A glutamate on one of the target's helices lies at the centre of this site, where both chains of an antibody Fv meet it. The target is a nuclear transport factor 2 family protein from a Deltaproteobacteria bacterium. All structures and binding effects described here come from calculation, not experiment.

Target sequence: MSAHEELKRATDQILAAASKGDFGPLVTALDDEVEVFSEDVPYRFDGRESYLAFLQIAAAGAESTTISFHQSSCRAISETTGVINSYHRLAATPKGGGMPRVQCGRTTLVLAKRGSQWKIVSAHFSPLPKE

Starting Fv: VH: DVQLQESGPSLVKPSQTLSLTCSVTGDSKFNRLDSWIRKFPGNRLEYMGYVFWMGWTLYNPSLKSRISITRDTSKNQYYLDLNSVTTEDTATYYCANSNRKYWGQGTLVTVSA VL: DIVLTQSPATLSVTPGNSVSLSCRASQSSDELNHWYQQKSHESPRLLIKFTDERASGIPSRFSGSGSGTDFTLSINSVETEDFGMYFCQQVGILLRTFGGGTKLEIK

Co-folded model of the target and the binder:
Amino acid sequence: MSAHEELKRATDQILAAASKGDFGPLVTALDDEVEVFSEDVPYRFDGRESYLAFLQIAAAGAESTTISFHQSSCRAISETTGVINSYHRLAATPKGGGMPRVQCGRTTLVLAKRGSQWKIVSAHFSPLPKE
Amino acid sequence: DVQLQESGPSLVKPSQTLSLTCSVTGDSKFNRLDSWIRKFPGNRLEYMGYVFWMGWTLYNPSLKSRISITRDTSKNQYYLDLNSVTTEDTATYYCANSNRKYWGQGTLVTVSA
Amino acid sequence: DIVLTQSPATLSVTPGNSVSLSCRASQSSDELNHWYQQKSHESPRLLIKFTDERASGIPSRFSGSGSGTDFTLSINSVETEDFGMYFCQQVGILLRTFGGGTKLEIK
Repeated sequence: MSAHEELKRATDQILAAASKGDFGPLVTALDDEVEVFSEDVPYRFDGRESYLAFLQIAAAGAESTTISFHQSSCRAISETTGVINSYHRLAATPKGGGMPRVQCGRTTLVLAKRGSQWKIVSAHFSPLPKE
Repeated sequence: DVQLQESGPSLVKPSQTLSLTCSVTGDSKFNRLDSWIRKFPGNRLEYMGYVFWMGWTLYNPSLKSRISITRDTSKNQYYLDLNSVTTEDTATYYCANSNRKYWGQGTLVTVSA
Repeated sequence: DIVLTQSPATLSVTPGNSVSLSCRASQSSDELNHWYQQKSHESPRLLIKFTDERASGIPSRFSGSGSGTDFTLSINSVETEDFGMYFCQQVGILLRTFGGGTKLEIK
């Protein structure tokens, strides 16, 4: 199986689970020393545990959260390095119910192959520009 | 190399406030999960709480009205304040951060009249 | 709150034998479970993170497994340096709860 096919299979699992509100595969795929830029936080998260804590805090503020990805591209830059670019739609249902809050943006994931697993080593989530 | 070092009193009287400092060297990142953990004489560990980069805190509910964890990023230090201590607060106090891979050496604090 | 129950409380073993330590969560913590070793007069040392990932510098005789509510730390061919306390910790909810510990001692 080519590096491209492996990368796409690994990332498709992460993205499909997230679209159903299951972020377990994402957390499992994070490298221990991952760096993450998140949309609503000005400073970079350094490390898997730090980003997990952020996700848990964010989830505690909502009844449910899902994120869907659209027009994803998958590029194997080498046998062990790949990049995913996508547009995302984040939907969070407030505690107590009500209309989901929707936030659209852009996602970049950089992955490196560690042994037999593709791990996310860098992630960038940014909002769409205001126009 | 990342190092953490606890400092503060080893003896505190009941009803006083226990104040400890954790000094961090070798890691100046702002995204740290800066934690305090204590070990009681019976070898039980208790996660006391943390302060996070954006000033968010989480405290163990059993300590919620008595505990404060704060951080001074300019000194690369974070702090524990535990109010109204009793002899049941006698423990070894540890600071820990960054995936809890890094721990201080611990400091024994005895609460006794 | 998630309560972690570790068993057995004490495990006596002859060096060279293999052992398994159990940690059971009161509700599912998925694969968000850590294991620590603490020897006398030392700080805790992270052994296993996220159920089955060895921390940097940890010998391969240590391994972790589990899912749902049941987690296991395995030590193949126990060495004399391995005696001490072992704690599990869940990180599946905001409060990072510890188990009560298992003491590994020489038989």

Binder residues carry the prefix H: (heavy chain) or L: (light chain), and unprefixed residues belong to the target. Numbering runs sequentially along each chain and follows no antibody scheme. The central glutamate is Glu49, whose helix also presents Ala53, Phe54, Gln56 and Ile57 and follows a loop containing Tyr43, Arg44 and Phe45. Each step is compared with the baseline, the best design up to that point.

## Step 1: H:Trp53

H:Trp53→Thr, in CDR-H2, is predicted to bind better. The tryptophan rests against Tyr43, whereas the threonine has no lasting contact with the target, and L:Phe50 also loses its contact with Glu49. These losses do not explain the gain, although a smaller side chain may leave neighbouring residues more room to settle against the target loop. H:Thr53 enters the baseline.

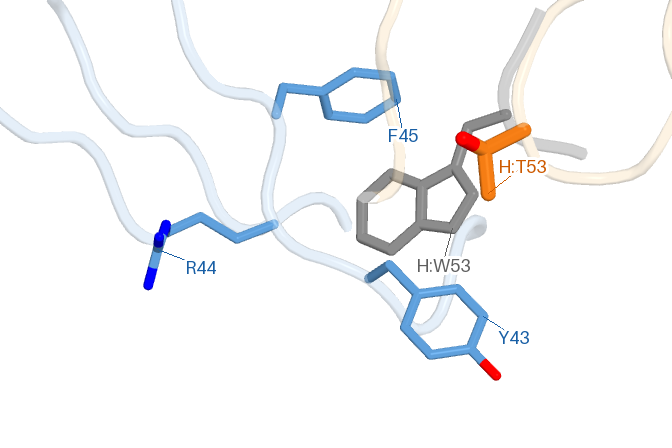
H:Trp53→Thr near Tyr43, Arg44 and Phe45, with the old side chain in gray, the new one in orange and target residues in blue. Each close-up shows one of several predicted models, with close polar atoms joined by dashes; the text goes by what most predictions agree on, which may be fewer bonds.

## Step 2: H:Asn31 and L:Leu94

Together, H:Asn31→Trp in CDR-H1 and L:Leu94→Gln in CDR-L3 are predicted to be severely damaging. In the baseline, H:Asn31 hydrogen-bonds to the backbone of Tyr43 and Arg44, lies against Phe45 and uses its own backbone to bond to Ser50. L:Leu94 covers Gln56 and Ile57. The variant cannot be placed reliably on the target, so its contacts are unknown. A bulky ring in a close polar fit and an amide beside Ile57 could each be responsible. Neither substitution is kept.

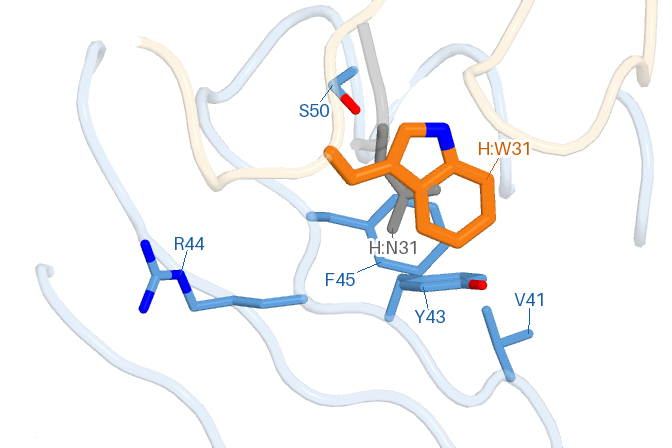
H:Asn31→Trp, shown with Val41, Tyr43, Arg44, Phe45 and Ser50.

## Step 3: L:Val91

With L:Val91→Leu, in CDR-L3, the Fv is predicted to bind much worse. The valine's backbone hydrogen-bonds to Gln56, but the leucine lacks that bond and only grazes Glu49, Leu52 and Gln56. L:Leu94 also comes away from Gln56 and Ile57, while H:Trp56 picks up Val41. The longer side chain probably displaces CDR-L3 from the helix. The valine stays.

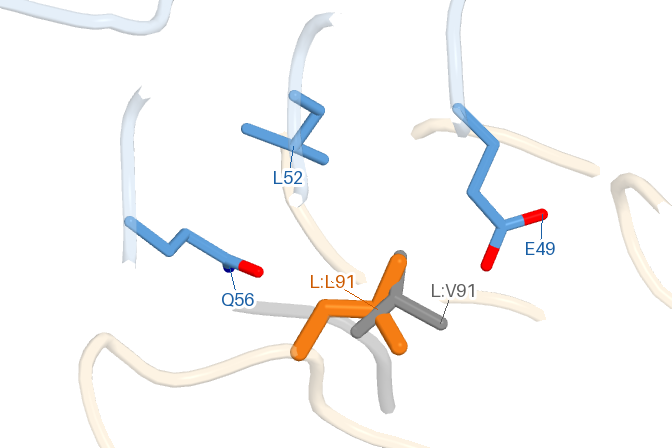
L:Val91→Leu beside Glu49, Leu52 and Gln56.

## Step 4: H:Asn31

H:Asn31→Thr is predicted to bind worse. Threonine still bonds to the backbone of Tyr43 and Arg44 and touches Phe45, and it adds a main-chain bond with Arg44, but the bond to Ser50 disappears. Its neighbours rearrange: H:Phe30 moves from Tyr43 to Arg44 and Asp46, H:Lys29 leaves Asp46, and H:Met54 leaves Pro42. The shorter, branched side chain seems to preserve much of the polar attachment at the cost of shifting CDR-H1. The baseline is unchanged.

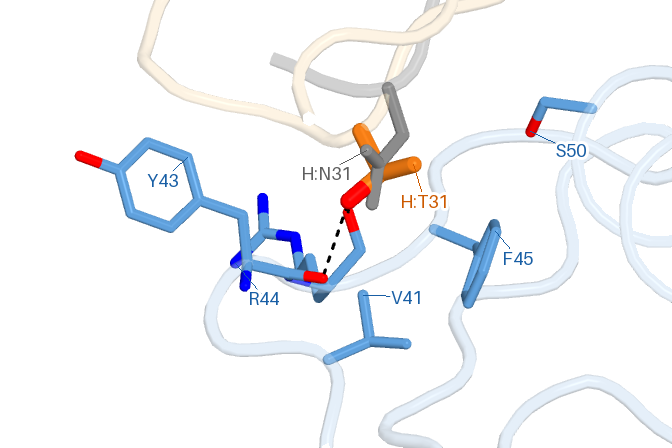
H:Asn31→Thr among Val41, Tyr43, Arg44, Phe45 and Ser50.

## Step 5: L:Val91 and L:Gly92

The CDR-L3 pair L:Val91→Gln and L:Gly92→Gln is predicted to be highly damaging. Position 91 again gives up its backbone bond to Gln56 and merely brushes the helix. Position 92, only marginally in contact as glycine, now makes such a bond, yet L:Leu94 loses Gln56 and H:Asn31 loses its bond to Tyr43. The resemblance to step 3 suggests crowding at position 91, though removing the flexible glycine may also matter. Both substitutions are dropped.

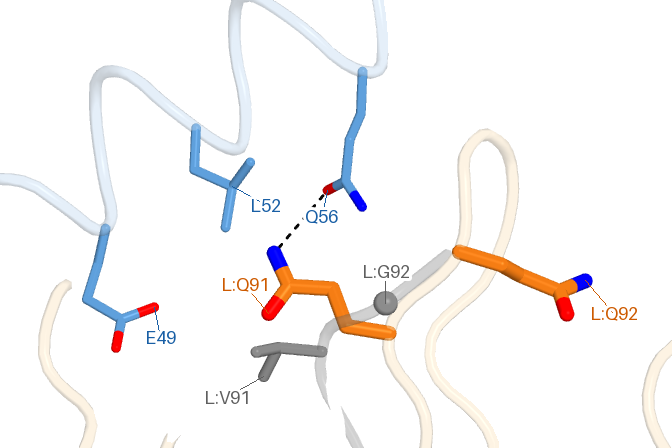
L:Val91→Gln and L:Gly92→Gln, with Glu49, Leu52 and Gln56.

## Step 6: H:Phe52 and L:Arg96

Combining H:Phe52→His in CDR-H2 with L:Arg96→Leu in CDR-L3 gives a design predicted to bind far worse. The phenylalanine sits against Phe45, Ser50, Phe54 and Ile57, a largely hydrophobic patch, and the arginine forms a salt bridge with Glu49 and a hydrogen bond with Gln56. No dependable model of the new complex emerges. Histidine is more polar than the patch would seem to suit, and leucine can make neither of the arginine's bonds, but their effects cannot be separated. The pair is set aside.

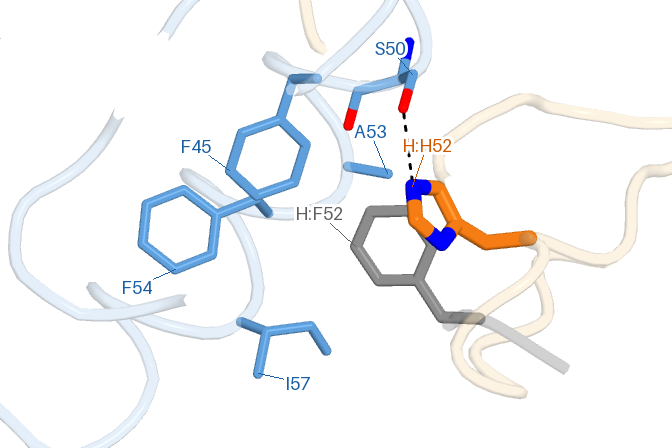
H:Phe52→His, shown with Phe45, Ser50, Ala53, Phe54 and Ile57.

## Step 7: H:Trp56 and H:Ser98

H:Trp56→Leu in CDR-H2 and H:Ser98→Thr in CDR-H3 are jointly predicted to be advantageous. Leucine maintains the tryptophan's contact with Ile57 using a smaller hydrophobic side chain. The serine has no consistent partner on the target, whereas threonine reaches Glu49 and Ser50. Its extra methyl group plausibly fills a small gap, although the gain cannot be assigned to either substitution alone. Both are carried forward.

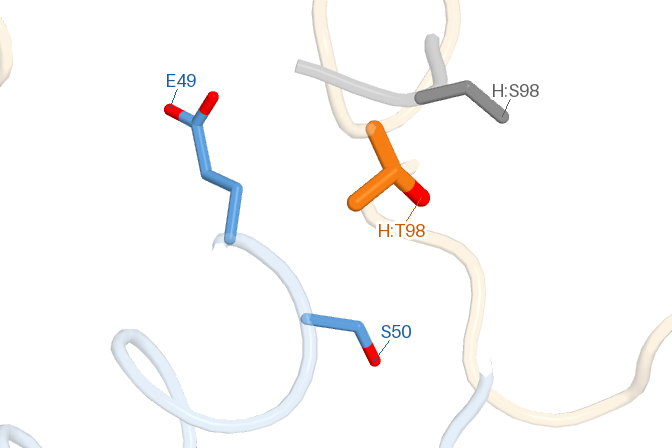
H:Ser98→Thr next to Glu49 and Ser50.

## Step 8: H:Asn99

The H:Asn99→His variant, altered in CDR-H3, is predicted to bind worse. Asparagine only skims Glu49, while histidine lies against it, and L:Leu32 loses contact with Leu52. Added bulk here may disturb the way the two chains sit around the helix, so closer contact with Glu49 is not a benefit in itself. The asparagine is retained.

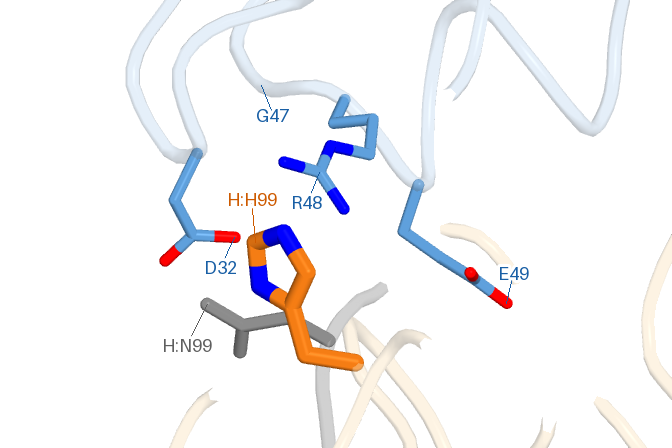
H:Asn99→His, with Asp32, Gly47, Arg48 and Glu49.

## Step 9: L:Asp30

After L:Asp30→Leu, in CDR-L1, the design is predicted to bind better. The aspartate makes no persistent contact, and the leucine just reaches Gly24 at the edge of the site, while L:Phe50 loses contact with Leu52. Such small changes account poorly for the result. One possibility is that a nonpolar side chain suits the surroundings of Gly24 and Leu52 better than a carboxylate does. L:Leu30 joins the baseline.

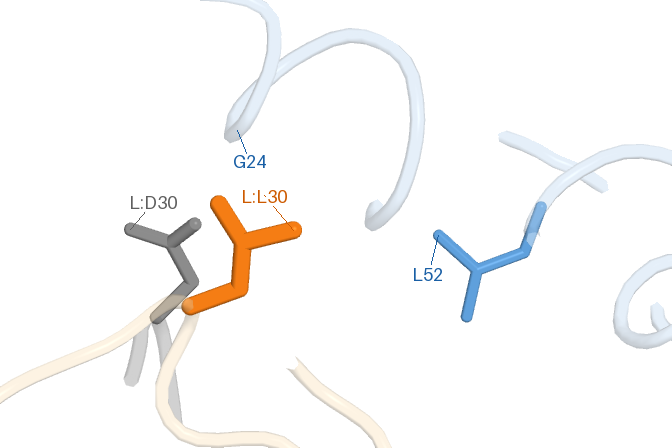
L:Asp30→Leu near Gly24 and Leu52.

## Step 10: L:Val91

Applied to the updated baseline, L:Val91→Leu is predicted to bind much worse. The valine still has its backbone bond to Gln56, whereas the leucine variant's position on the target is too uncertain to interpret. Agreement with step 3 suggests a local limit on size that the intervening substitutions have not relieved. The valine remains.

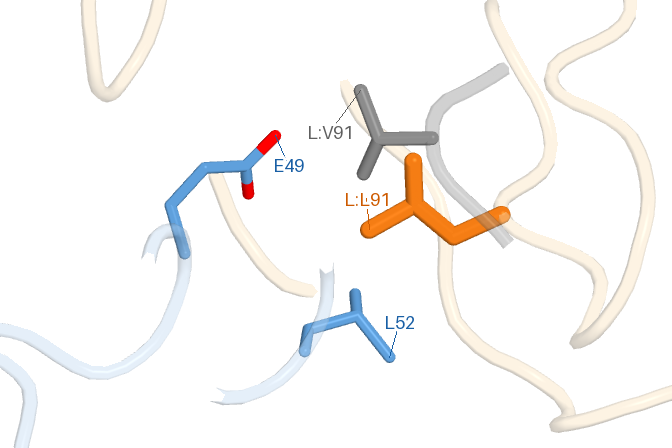
L:Val91→Leu, shown with Glu49 and Leu52.

## Step 11: H:Phe52

On its own, H:Phe52→Leu is predicted to be strongly damaging. Leucine keeps the contacts with Phe45, Ala53 and Phe54 but no longer reaches Ile57. Other CDR-H2 residues gain contacts, including H:Leu56 with Phe54, while H:Phe30 and H:Asn31 lose their hold on Tyr43 and H:Thr98 leaves Glu49. Hydrophobicity alone thus appears insufficient: the broad, flat ring probably spans the patch and keeps the other heavy-chain loops in position. The phenylalanine is kept.

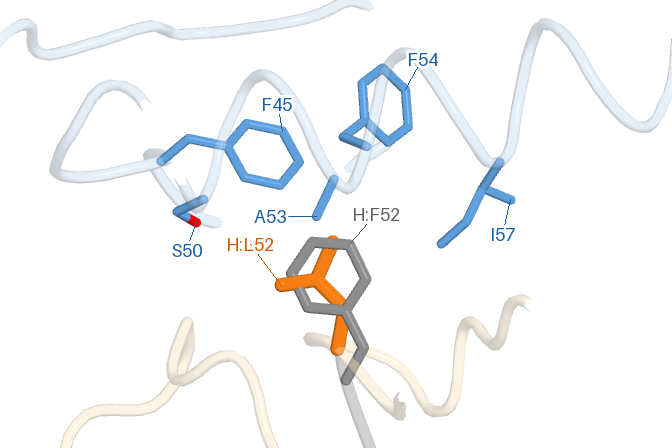
H:Phe52→Leu against Phe45, Ser50, Ala53, Phe54 and Ile57.

## Step 12: H:Asn31

An Fv carrying H:Asn31→Ile is predicted to bind far worse. Isoleucine lies along Tyr43, Arg44 and Phe45, and its main chain bonds to those of Arg44 and Asp46, but its side chain cannot hydrogen-bond and the link to Ser50 is gone. H:Lys29 leaves Asp46, H:Phe30 trades Tyr43 for Arg44, and H:Phe52 loses Phe45. The milder penalty for threonine fits the idea that the target's loop backbone needs a polar partner, with asparagine the best fit among those tried. The substitution is not adopted.

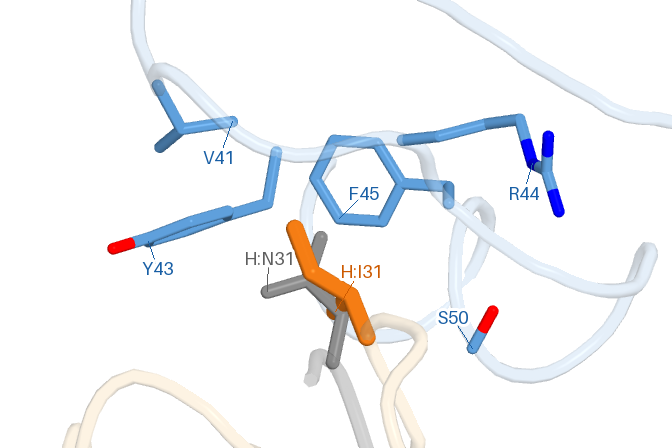
H:Asn31→Ile, with Val41, Tyr43, Arg44, Phe45 and Ser50.

## Step 13: H:Phe30

H:Phe30→Arg, in CDR-H1, is predicted to be damaging. Both side chains lie against Tyr43, and arginine adds a hydrogen bond to it, so the contacts alone do not explain the decline. An exposed hydrogen bond may be worth less than the fit of a rigid aromatic ring against the tyrosine. The baseline keeps phenylalanine.

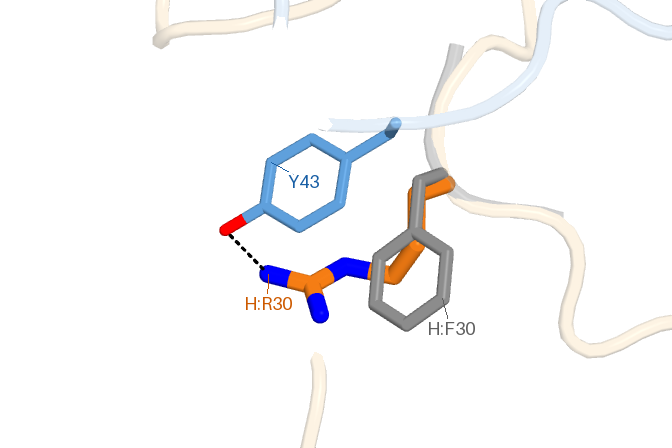
H:Phe30→Arg beside Tyr43.

## Step 14: H:Asn99

Substituting H:Asn99→Val yields a design predicted to bind much worse. Like histidine in step 8, valine makes fuller contact with Glu49 than asparagine does, and H:Phe52 gains a contact with Ser50. Both replacements may crowd the glutamate, and valine could add a further cost by putting a branched, nonpolar group against its charge. Asparagine stays in place.

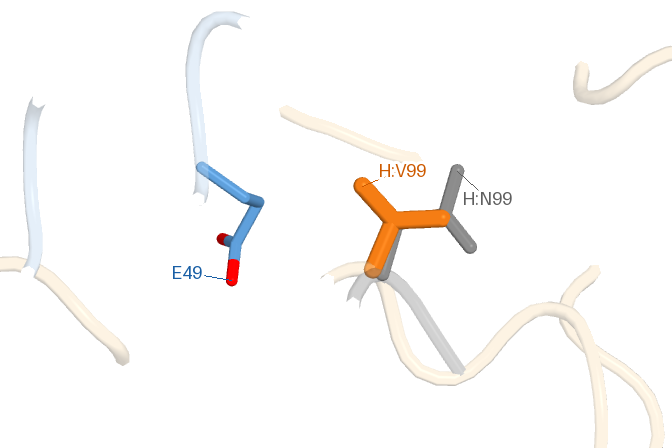
H:Asn99→Val next to Glu49.

## Step 15: L:Leu30

L:Leu30→His is predicted to bind worse. The leucine's light touch on Gly24 is lost, and histidine finds no stable partner. With aspartate also faring worse than leucine, this peripheral position appears to prefer a nonpolar side chain, although the contact evidence is thin. The leucine is retained.

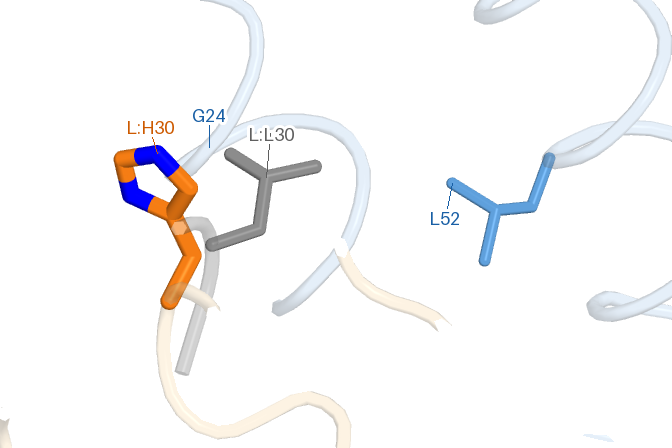
L:Leu30→His near Gly24 and Leu52.

## The resulting design

The best design overall is the baseline established in step 9, which carries H:Trp53→Thr, H:Trp56→Leu, H:Ser98→Thr and L:Asp30→Leu. It is predicted to bind far better than the starting Fv, and its interface is modelled with confidence.

Final Fv: VH: DVQLQESGPSLVKPSQTLSLTCSVTGDSKFNRLDSWIRKFPGNRLEYMGYVFTMGLTLYNPSLKSRISITRDTSKNQYYLDLNSVTTEDTATYYCANTNRKYWGQGTLVTVSA VL: DIVLTQSPATLSVTPGNSVSLSCRASQSSLELNHWYQQKSHESPRLLIKFTDERASGIPSRFSGSGSGTDFTLSINSVETEDFGMYFCQQVGILLRTFGGGTKLEIK

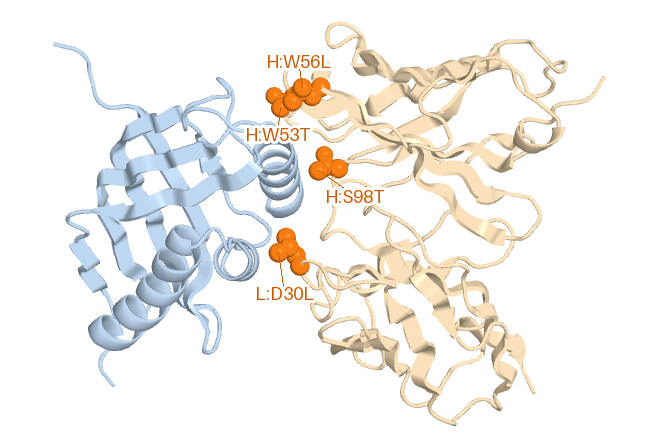
The whole final complex, with the target in pale blue, the binder in pale orange and side chains that differ from the start as orange spheres.

## What the target asks of a binder

The predictions favor an aromatic ring at H:52 across Phe45, Ala53, Phe54 and Ile57, with H:Tyr50, H:Leu56 and L:Leu94 adding cover over Ile57. Along the target loop, they favor asparagine at H:31 to satisfy the backbone of Tyr43 and Arg44, and phenylalanine at H:30 against Tyr43. At Gln56, they favor a compact valine at L:91, which together with L:Gly92 offers backbone hydrogen bonds.

In the final model, Glu49 forms salt bridges with H:Arg100 and L:Arg96, accepts a hydrogen bond from L:His34 and touches H:Thr98. Nearby, L:Lys49 pairs with Asp32 and L:Glu53 with Arg48. None of these residues is varied alone, so their individual importance remains an inference.

The predicted gains come from modest adjustments around this core: threonine at H:53, leucine at H:56 together with threonine at H:98, and leucine at L:30. The predictions argue against lengthening L:91, removing the ring at H:52, making H:31 nonpolar, or pressing histidine or valine against Glu49 from H:99, even where such changes create new contacts.